Mutating a nanobody against a Methanosphaera STAS domain-containing protein

The target was a STAS domain-containing protein from Methanosphaera, possibly a single domain of it.

Target sequence: MVKELEVVNIIPRILSIGEIAKELFKEINKISDNEIILNFKGVEYMCVSFAQEYGHQKKLSKKKITETNISKENENLLNLSKNLYIY

Starting nanobody, numbered sequentially rather than by an antibody scheme: QVQLQESGGGLVQAGGSLRLSCAASEHTDSIKKVGWFRQAPGKEREFVAAIYSINGSTYYADSVKGRFTISRDNAKRTQYLQMSSLKPEDTAVYYCAASSSYLNPRRPEYFDYWGQGTQVTVSS

Computed backbone of the complex, before any changes:
Amino acid sequence: MVKELEVVNIIPRILSIGEIAKELFKEINKISDNEIILNFKGVEYMCVSFAQEYGHQKKLSKKKITETNISKENENLLNLSKNLYIY
Amino acid sequence: QVQLQESGGGLVQAGGSLRLSCAASEHTDSIKKVGWFRQAPGKEREFVAAIYSINGSTYYADSVKGRFTISRDNAKRTQYLQMSSLKPEDTAVYYCAASSSYLNPRRPEYFDYWGQGTQVTVSS
Repeated sequence: MVKELEVVNIIPRILSIGEIAKELFKEINKISDNEIILNFKGVEYMCVSFAQEYGHQKKLSKKKITETNISKENENLLNLSKNLYIY
Repeated sequence: QVQLQESGGGLVQAGGSLRLSCAASEHTDSIKKVGWFRQAPGKEREFVAAIYSINGSTYYADSVKGRFTISRDNAKRTQYLQMSSLKPEDTAVYYCAASSSYLNPRRPEYFDYWGQGTQVTVSS
């Protein structure tokens, strides 16, 4: 089954530290659905440390995670950050 | 253990203003967000407003946007809810809350500490 979540209903609109990404995935991992759509509508800012931890948590997750309504700038940040995380 | 105590509730005419205060028994670095919830008779506790400690981001229920303002004074270990343009529908017991988590500022189960509540009654 697929579940869509608006991230601003789960975490802050300003994604300013990596710990927020860890907490997001703790909530995602409680959900029984195997495919999760994360809707980024309403996110105002994403910092590098959040993006790096997000990429790390996404790799560790057993769920299929798809992002929607993400700005080009934040999408680029997520893509660059997943390639830079080595630990 | 953080203890929260609300004050400032009371009776006010529609269109009026009140400021609620919430005092904390101690500072703790583990508190990530503080907020206000309210419960009218026969209804579930509903989200009103929250503020995050790390960046001061605020969140409001749609029903109170533009009328209510949450703020904090770290020196006094106190947070405030300024309520303006009050309506009879705002009548409820208002609860102060605090949490060690960044998650779900709108859901009461993600708040660890609660005050006893203060009654706000808005007459028409």

All structures and outcomes described here were computed, and none was measured in an experiment.

Step 1. The mutation was L103R, and its predicted effect was a looser hold on the target. Leu103, in the binder's CDR3, had rested against Glu23 and Glu27 on a target helix. Arginine might seem a natural partner for two acidic residues, but the variant could not be placed reliably on the target, so there were no new contacts to explain the result. The starting design remained the current lead.

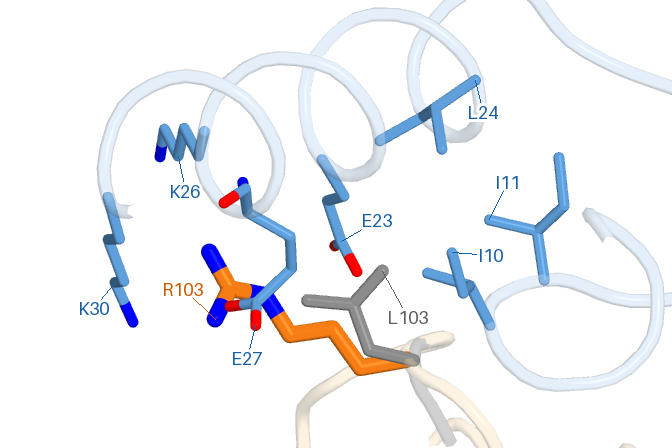
L103R laid onto the earlier pose, with the old side chain gray, the new one orange, and target residues including Glu23 and Glu27 blue. These views use one predicted model apiece and draw its polar contacts as dashes; the description keeps to bonds found in a majority of the models.

Step 2. With the current lead as the baseline, S101T/L103A left predicted affinity about level. The binder's Ser101 had hydrogen-bonded to target Glu23, which Thr101 only grazed. Ala103 still lay against target Glu27 and bonded to Glu23 through its backbone. In CDR2, Asn55 and Tyr59 gained hydrogen bonds to the target backbone at Ile14 and Ile11, respectively. Gains may have offset losses, and leucine's bulk appeared dispensable in this pairing. Neither mutation was kept.

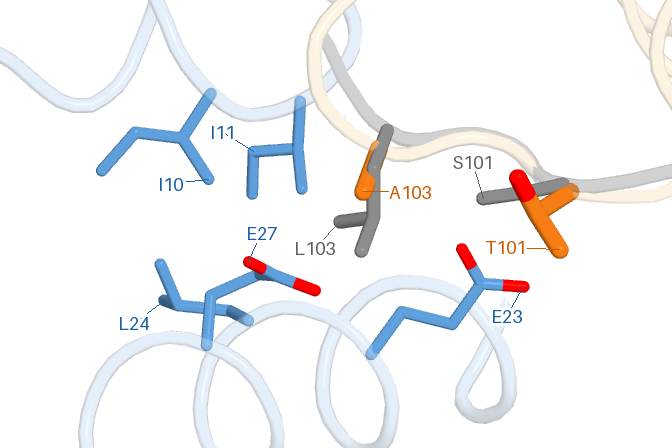
S101T/L103A, with target residues including Glu23, Leu24 and Glu27.

Step 3. Following Y52V/Y110Q, the nanobody was predicted to bind less tightly. Tyr52 in CDR2 had leaned on target Pro12, and Tyr110 in CDR3 had hydrogen-bonded to target Glu27. No dependable pose emerged for the variant. Aromatic rings often stack well on proline, which valine cannot imitate, but with both tyrosines replaced at once the cost could not be assigned to either. The pair was dropped.

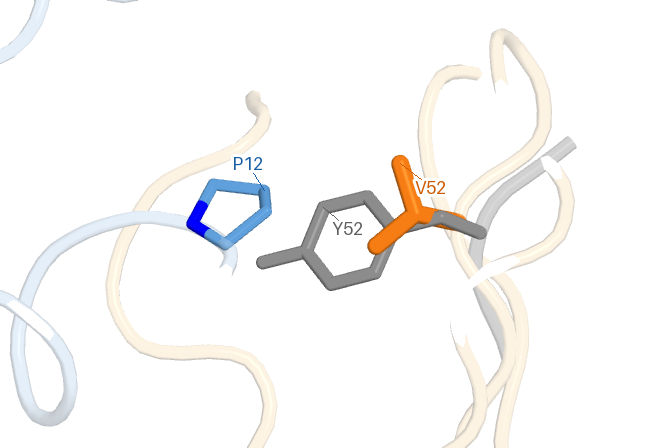
Y52V beside target Pro12.

Step 4. When Y59G/R106G was modelled, the complex was destabilized. The binder's Tyr59 had covered target Pro12 and Arg13 and bonded to the Arg13 backbone, while Arg106 in CDR3 had sat near the like charge of that target arginine. The glycines removed a possible repulsion, but also a well-seated ring, and the variant's position on the target became uncertain. Lost packing or added flexibility may have been responsible. The current lead stood.

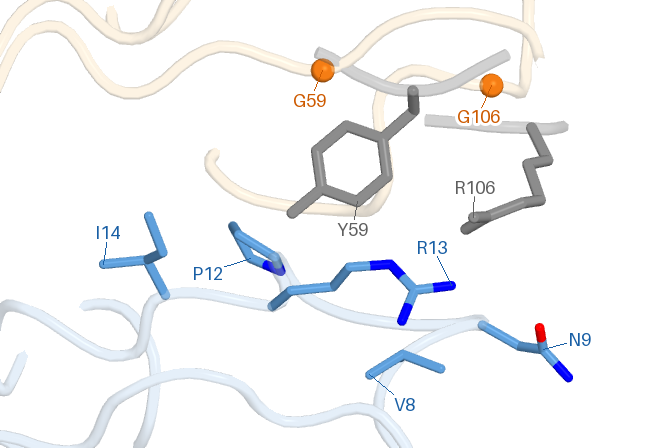
Y59G/R106G, with target residues including Asn9, Pro12 and Arg13.

Step 5. Due to N104T, the predicted interaction was greatly reinforced. Asn104 in CDR3 had contacted target Asn9 and Ile10, with a backbone-to-backbone hydrogen bond to Ile10. Threonine preserved these contacts and also reached target Ile11. The binder's Arg106 and Arg107 gained hydrogen bonds to target Asn9, its Tyr59 switched from the backbone of target Arg13 to that of Ile14, and its Ser101 lost the bond to target Glu23. A compact side chain bearing both a methyl and a hydroxyl may have seated the loop better. This variant became the current lead.

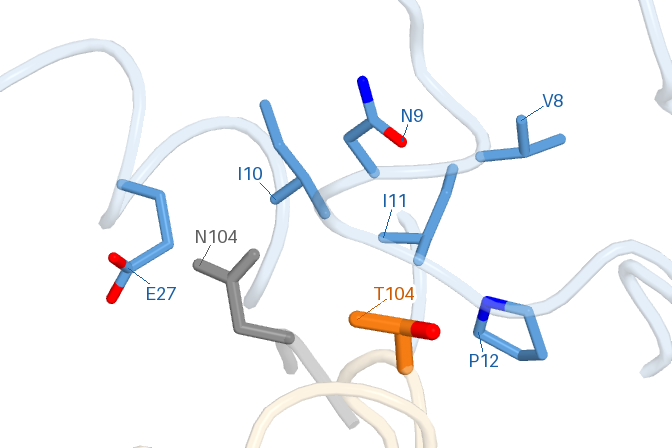
N104T, with target Val8 through Pro12 and Glu27.

Step 6. Against the current lead, L103V/T104V was predicted to be far weaker. The binder's Val103 retained contact with target Glu27 but gave up leucine's contacts with Ile10 and Glu23, including a backbone hydrogen bond. Val104 touched the same target residues as threonine, despite lacking its hydroxyl. In CDR2, Tyr59 slipped off target Pro12 and Asn55 lost a bond to target Ser16. Either valine could have shifted the binder, and both were discarded.

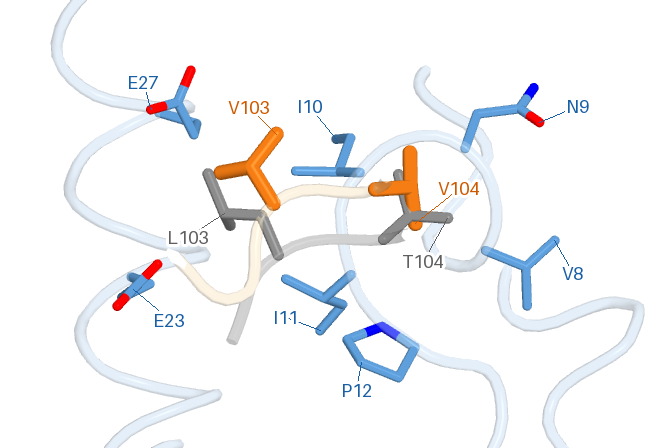
L103V/T104V, with target residues including Ile10, Ile11, Glu23 and Glu27.

Step 7. The mutation was Y102N, and the predicted hold was neither tighter nor looser. Tyr102 in CDR3 had spread across target Ile17, Glu19, Ile20 and Glu23. Asparagine surrendered that packing, but retained the backbone hydrogen bond to Glu23 and added one from its side chain. The polar contact may have compensated for the ring, or the ring may have contributed less than its footprint suggested. The current lead kept its tyrosine.

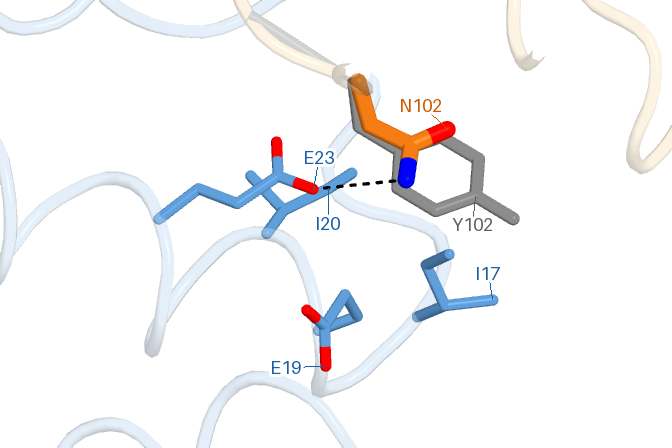
Y102N, with target Ile17, Glu19, Ile20 and Glu23.

Step 8. Relative to the current lead, Y59M/Y102F sharply lowered predicted affinity. The binder's Phe102 reproduced the contacts of tyrosine, whereas Met59 made no lasting contact, abandoning target Pro12, Arg13 and the Ile14 backbone. The binder's Thr104 and Arg106 also lost contacts with target Asn9. This pattern pointed toward position 59, although a paired change could not establish it. The variant was set aside.

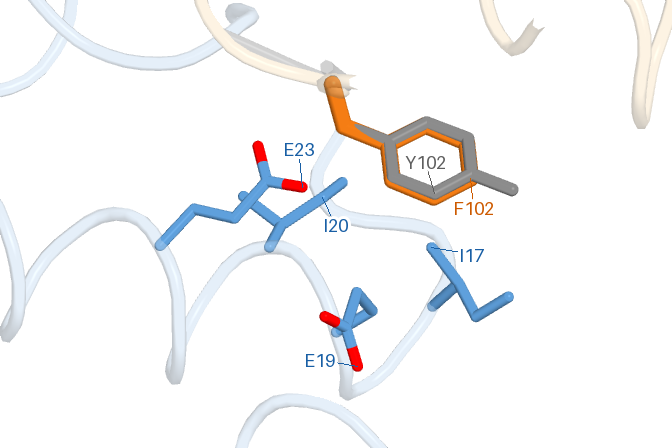
Y102F, with target Ile17, Glu19, Ile20 and Glu23.

Step 9. Following Y59V, the nanobody was expected to bind less tightly. Valine replaced neither the packing against target Pro12 and Arg13 nor the hydrogen bond to the Ile14 backbone. The effect spread to CDR3, where Thr104 lost contact with target Asn9 and Arg106 lost its bonds to target Val8 and Asn9. This single mutation suggested that hydrophobicity was not enough at position 59, and that tyrosine's reach, ring or hydroxyl mattered. Tyr59 stayed.

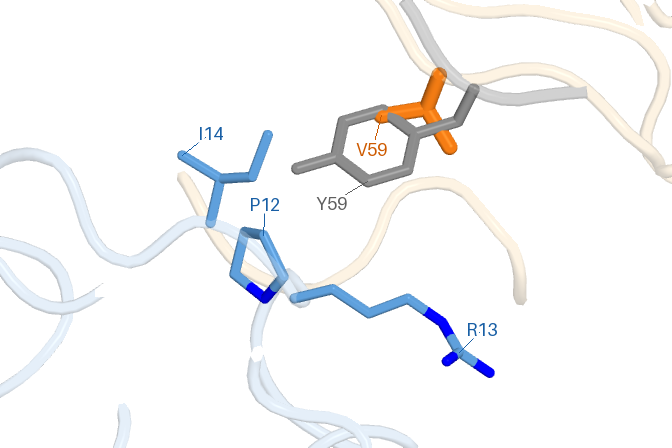
Y59V, with target Pro12, Arg13 and Ile14.

Step 10. When Y52F/R106M was modelled, the complex was strongly destabilized. The binder's Phe52 still met target Pro12, but Met106 could not replace arginine's hydrogen bonds to target Val8 and Asn9. Elsewhere in the binder, Asn55 let go of target Ser16, and Tyr59 of target Pro12 and Ile14. New bonds from the binder's Ser101 and Thr104 evidently did not compensate. Losing arginine was a plausible cause, though the missing hydroxyl at position 52 could also have mattered. Neither mutation was carried forward.

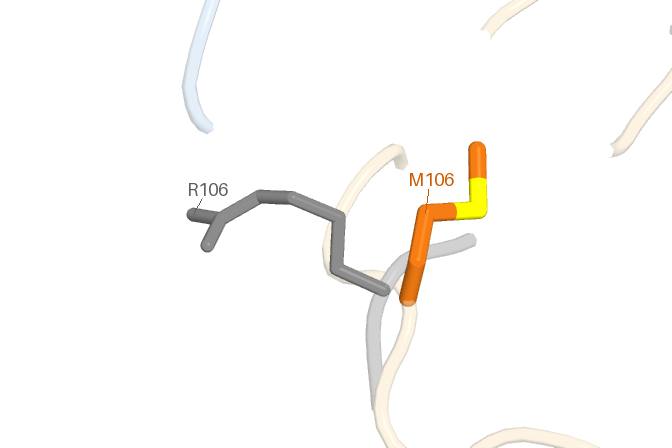
R106M, with the old binder laid onto the new pose and no target residue near enough to draw.

Step 11. Due to Y110V, the modelled interaction was undermined. In the current lead, Tyr110 lay against target Ile10. The shorter valine found no stable contact, and the binder's Arg107 lost its hydrogen bond to the backbone of target Asn9. The large ring probably supplied the reach needed to meet the isoleucine and may have helped support the neighbouring part of CDR3. Tyrosine was retained.

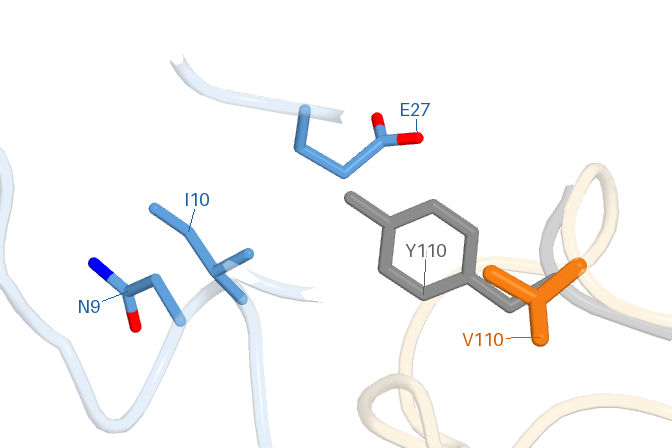
Y110V, with target Asn9, Ile10 and Glu27.

Step 12. The mutation was N55D, and its predicted effect was a tighter hold. Asn55 in CDR2 had hydrogen-bonded to Ser16 in a target loop. Aspartate maintained that bond and also settled against the serine. The two side chains are nearly the same size, but a carboxylate is generally a stronger hydrogen-bond acceptor than an amide, which may have improved an existing contact without demanding more room. The variant, carrying N55D/N104T, became the current lead.

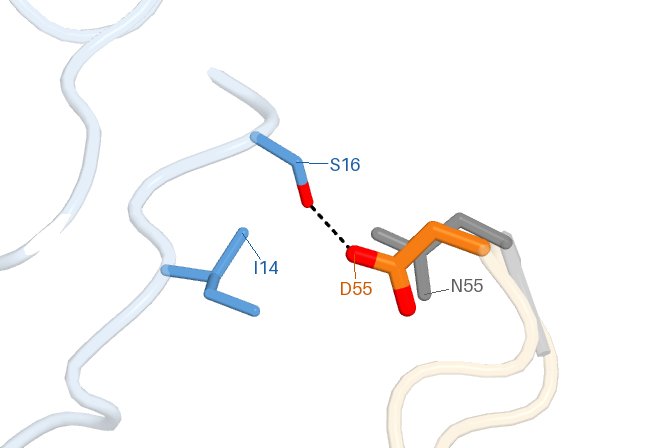
N55D, with target Ile14 and Ser16.

Step 13. Compared with the current lead, S57D kept predicted affinity near baseline. Ser57 in CDR2 had only brushed target Ile14, whereas aspartate formed a salt bridge with target Arg13. The binder's Tyr59 gained a bond to the Arg13 backbone, but its Asp55 lost the one to target Ser16. These changes may have cancelled, and surface salt bridges often yield little because both charges are already well solvated. The mutation was not adopted.

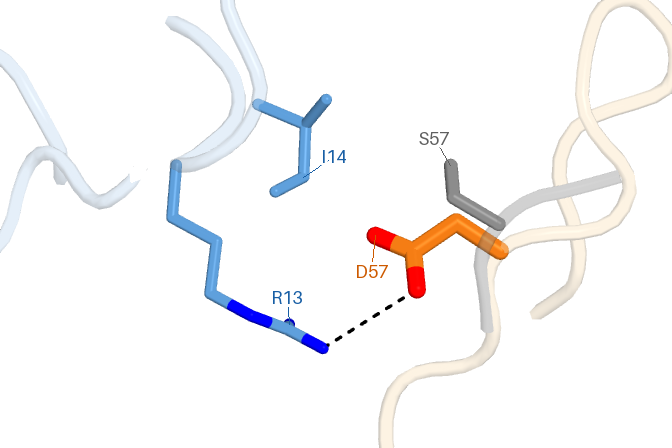
S57D, with target Arg13 and Ile14.

Step 14. Following Y102K, the nanobody was predicted to bind far less tightly. Lysine touched target Ile17, Glu19, Ile20 and Glu23 as tyrosine had, kept the backbone hydrogen bond, and added salt bridges to both glutamates. The binder's Ser101 also regained its bond to target Glu23. The contacts therefore did not explain the loss. One possibility was that drawing a charge out of water beside the isoleucines cost more than the bridges returned. The current lead was unchanged.

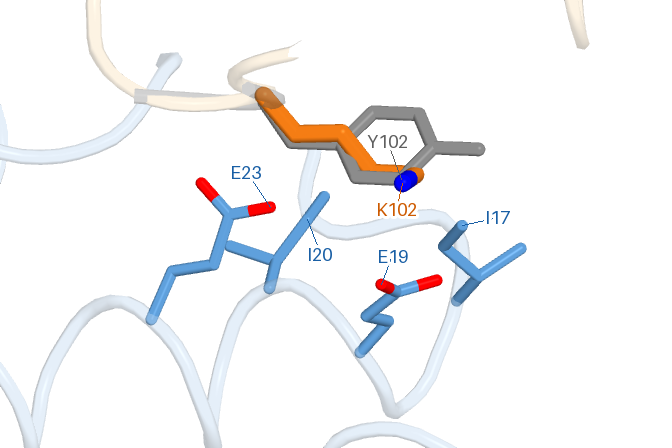
Y102K, with target Ile17, Glu19, Ile20 and Glu23.

Step 15. When I54H/S101N was modelled, the complex was stabilized. Ile54 in CDR2 had rested on target Ile17. Histidine, whose ring offers both a packing surface and polar nitrogens, kept that contact and added a hydrogen bond to target Ser16. In CDR3, Asn101 only skimmed target Glu23, as serine had. Histidine offered the more visible explanation, but neither mutation was tested alone. Both were carried into the current lead.

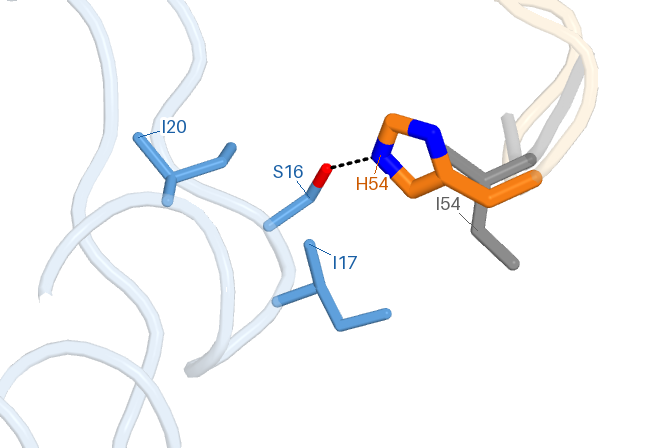
I54H, with target Ser16, Ile17 and Ile20.

Step 16. Set against the current lead, R107K was predicted to be roughly equivalent. Arg107 in CDR3 had hydrogen-bonded to the backbone of target Asn9, and lysine did the same. The binder's Tyr59 lost its packing against target Ile14 at no evident cost. The bond to Asn9 apparently did not depend on arginine's guanidinium group, but with nothing gained, Arg107 stayed.

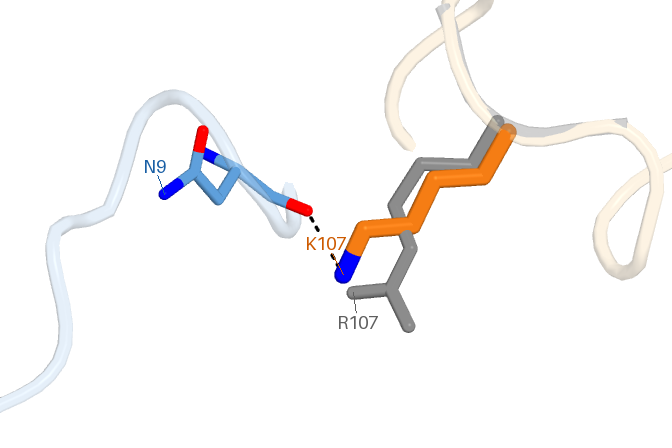
R107K beside target Asn9.

Step 17. The mutation was R106K, and the predicted hold stayed about the same. Lysine preserved both of arginine's hydrogen bonds, to the backbone of target Val8 and to Asn9, and no longer sat close to the positive charge of target Arg13. That relief brought no clear benefit, suggesting that the repulsion was minor and that either long hydrogen-bond donor could serve. The current lead kept Arg106.

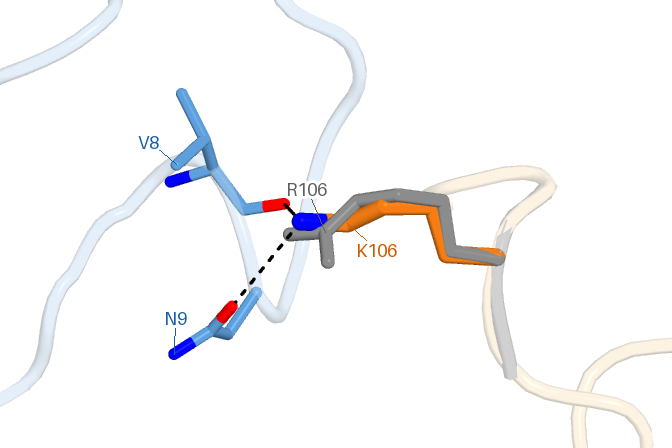
R106K, with target Val8 and Asn9.

Step 18. With the current lead as the baseline, Y59N/Y102Q greatly lowered predicted affinity. The binder's Tyr59 had lain along target Pro12, Arg13 and Ile14 and bonded to the Ile14 backbone, and asparagine sustained none of this. Gln102 held on to target Ile20 and Glu23 but lost Glu19. The binder's Arg106 also lost its bonds to target Val8 and Asn9. The resemblance to Y59V implicated position 59 without clearing the glutamine. Both mutations were dropped.

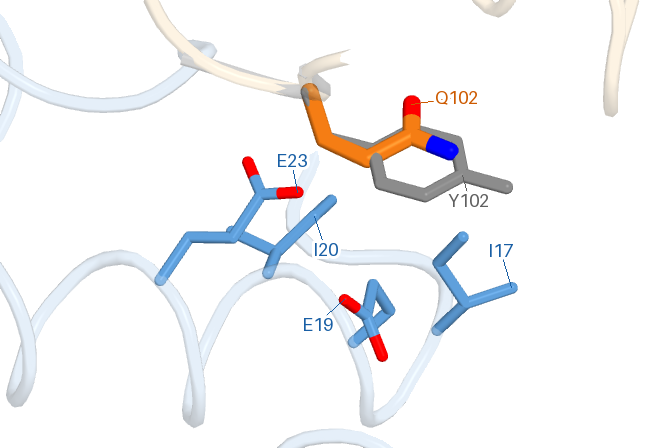
Y102Q, with target Ile17, Glu19, Ile20 and Glu23.

Step 19. Following Y59K/Y102R, the nanobody was expected to bind less tightly. It adopted a different pose, in which neither new residue engaged the target consistently. Gone were the tyrosines' contacts with the target loop at Pro12 to Ile14 and with the helix at Glu19, Ile20 and Glu23. The result agreed with earlier losses from replacing Tyr59 or placing a positive charge at binder position 102, though the two effects could not be separated. The variant was not kept.

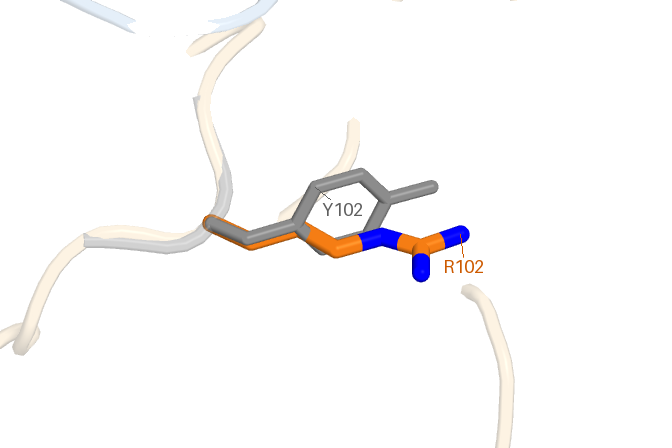
Y102R, with the old binder laid onto the new pose and no target residue close enough to show.

The best design overall carried I54H/N55D/S101N/N104T. It was predicted to bind far better than the starting nanobody, and its interface was modelled with confidence.

Final sequence: QVQLQESGGGLVQAGGSLRLSCAASEHTDSIKKVGWFRQAPGKEREFVAAIYSHDGSTYYADSVKGRFTISRDNAKRTQYLQMSSLKPEDTAVYYCAASSNYLTPRRPEYFDYWGQGTQVTVSS

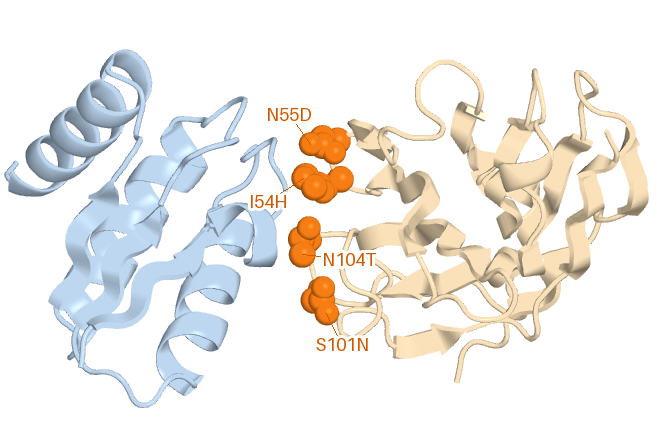
The whole final complex, with the target pale blue, the binder pale orange, and the side chains that differ from the start as orange spheres.

The predictions favored a binder that followed the target from Val8 to Ile17, bonding repeatedly to its backbone, while also resting on the helix from Glu19 to Glu27. In CDR3, compact threonine at position 104 gave the largest gain, lying against target Asn9 to Ile11 and, in the final design, bonding to the Val8 and Ile10 backbones. Binder positions 106 and 107 each accepted arginine or lysine as a hydrogen-bond donor, and position 110 did better with tyrosine than with valine.

In CDR2, the predictions favored Tyr59 along target Pro12 to Ile14, and every variant that replaced it fared worse. They also favored aspartate at position 55 beside target Ser16, and histidine at 54, tested only together with Asn101. The binder's Tyr52 lay against target Pro12, though its own contribution was never isolated.

Facing the helix, the binder kept Tyr102 and Leu103, but tolerated asparagine at 102 and, alongside Thr101, alanine at 103. The predictions argued against the valine pair at 103 and 104, and against positive charge at 102 or 103, however inviting the target's glutamates looked. Neither variant that formed new salt bridges improved predicted binding, and the gains came from variants whose new side chains preserved existing contacts and extended them.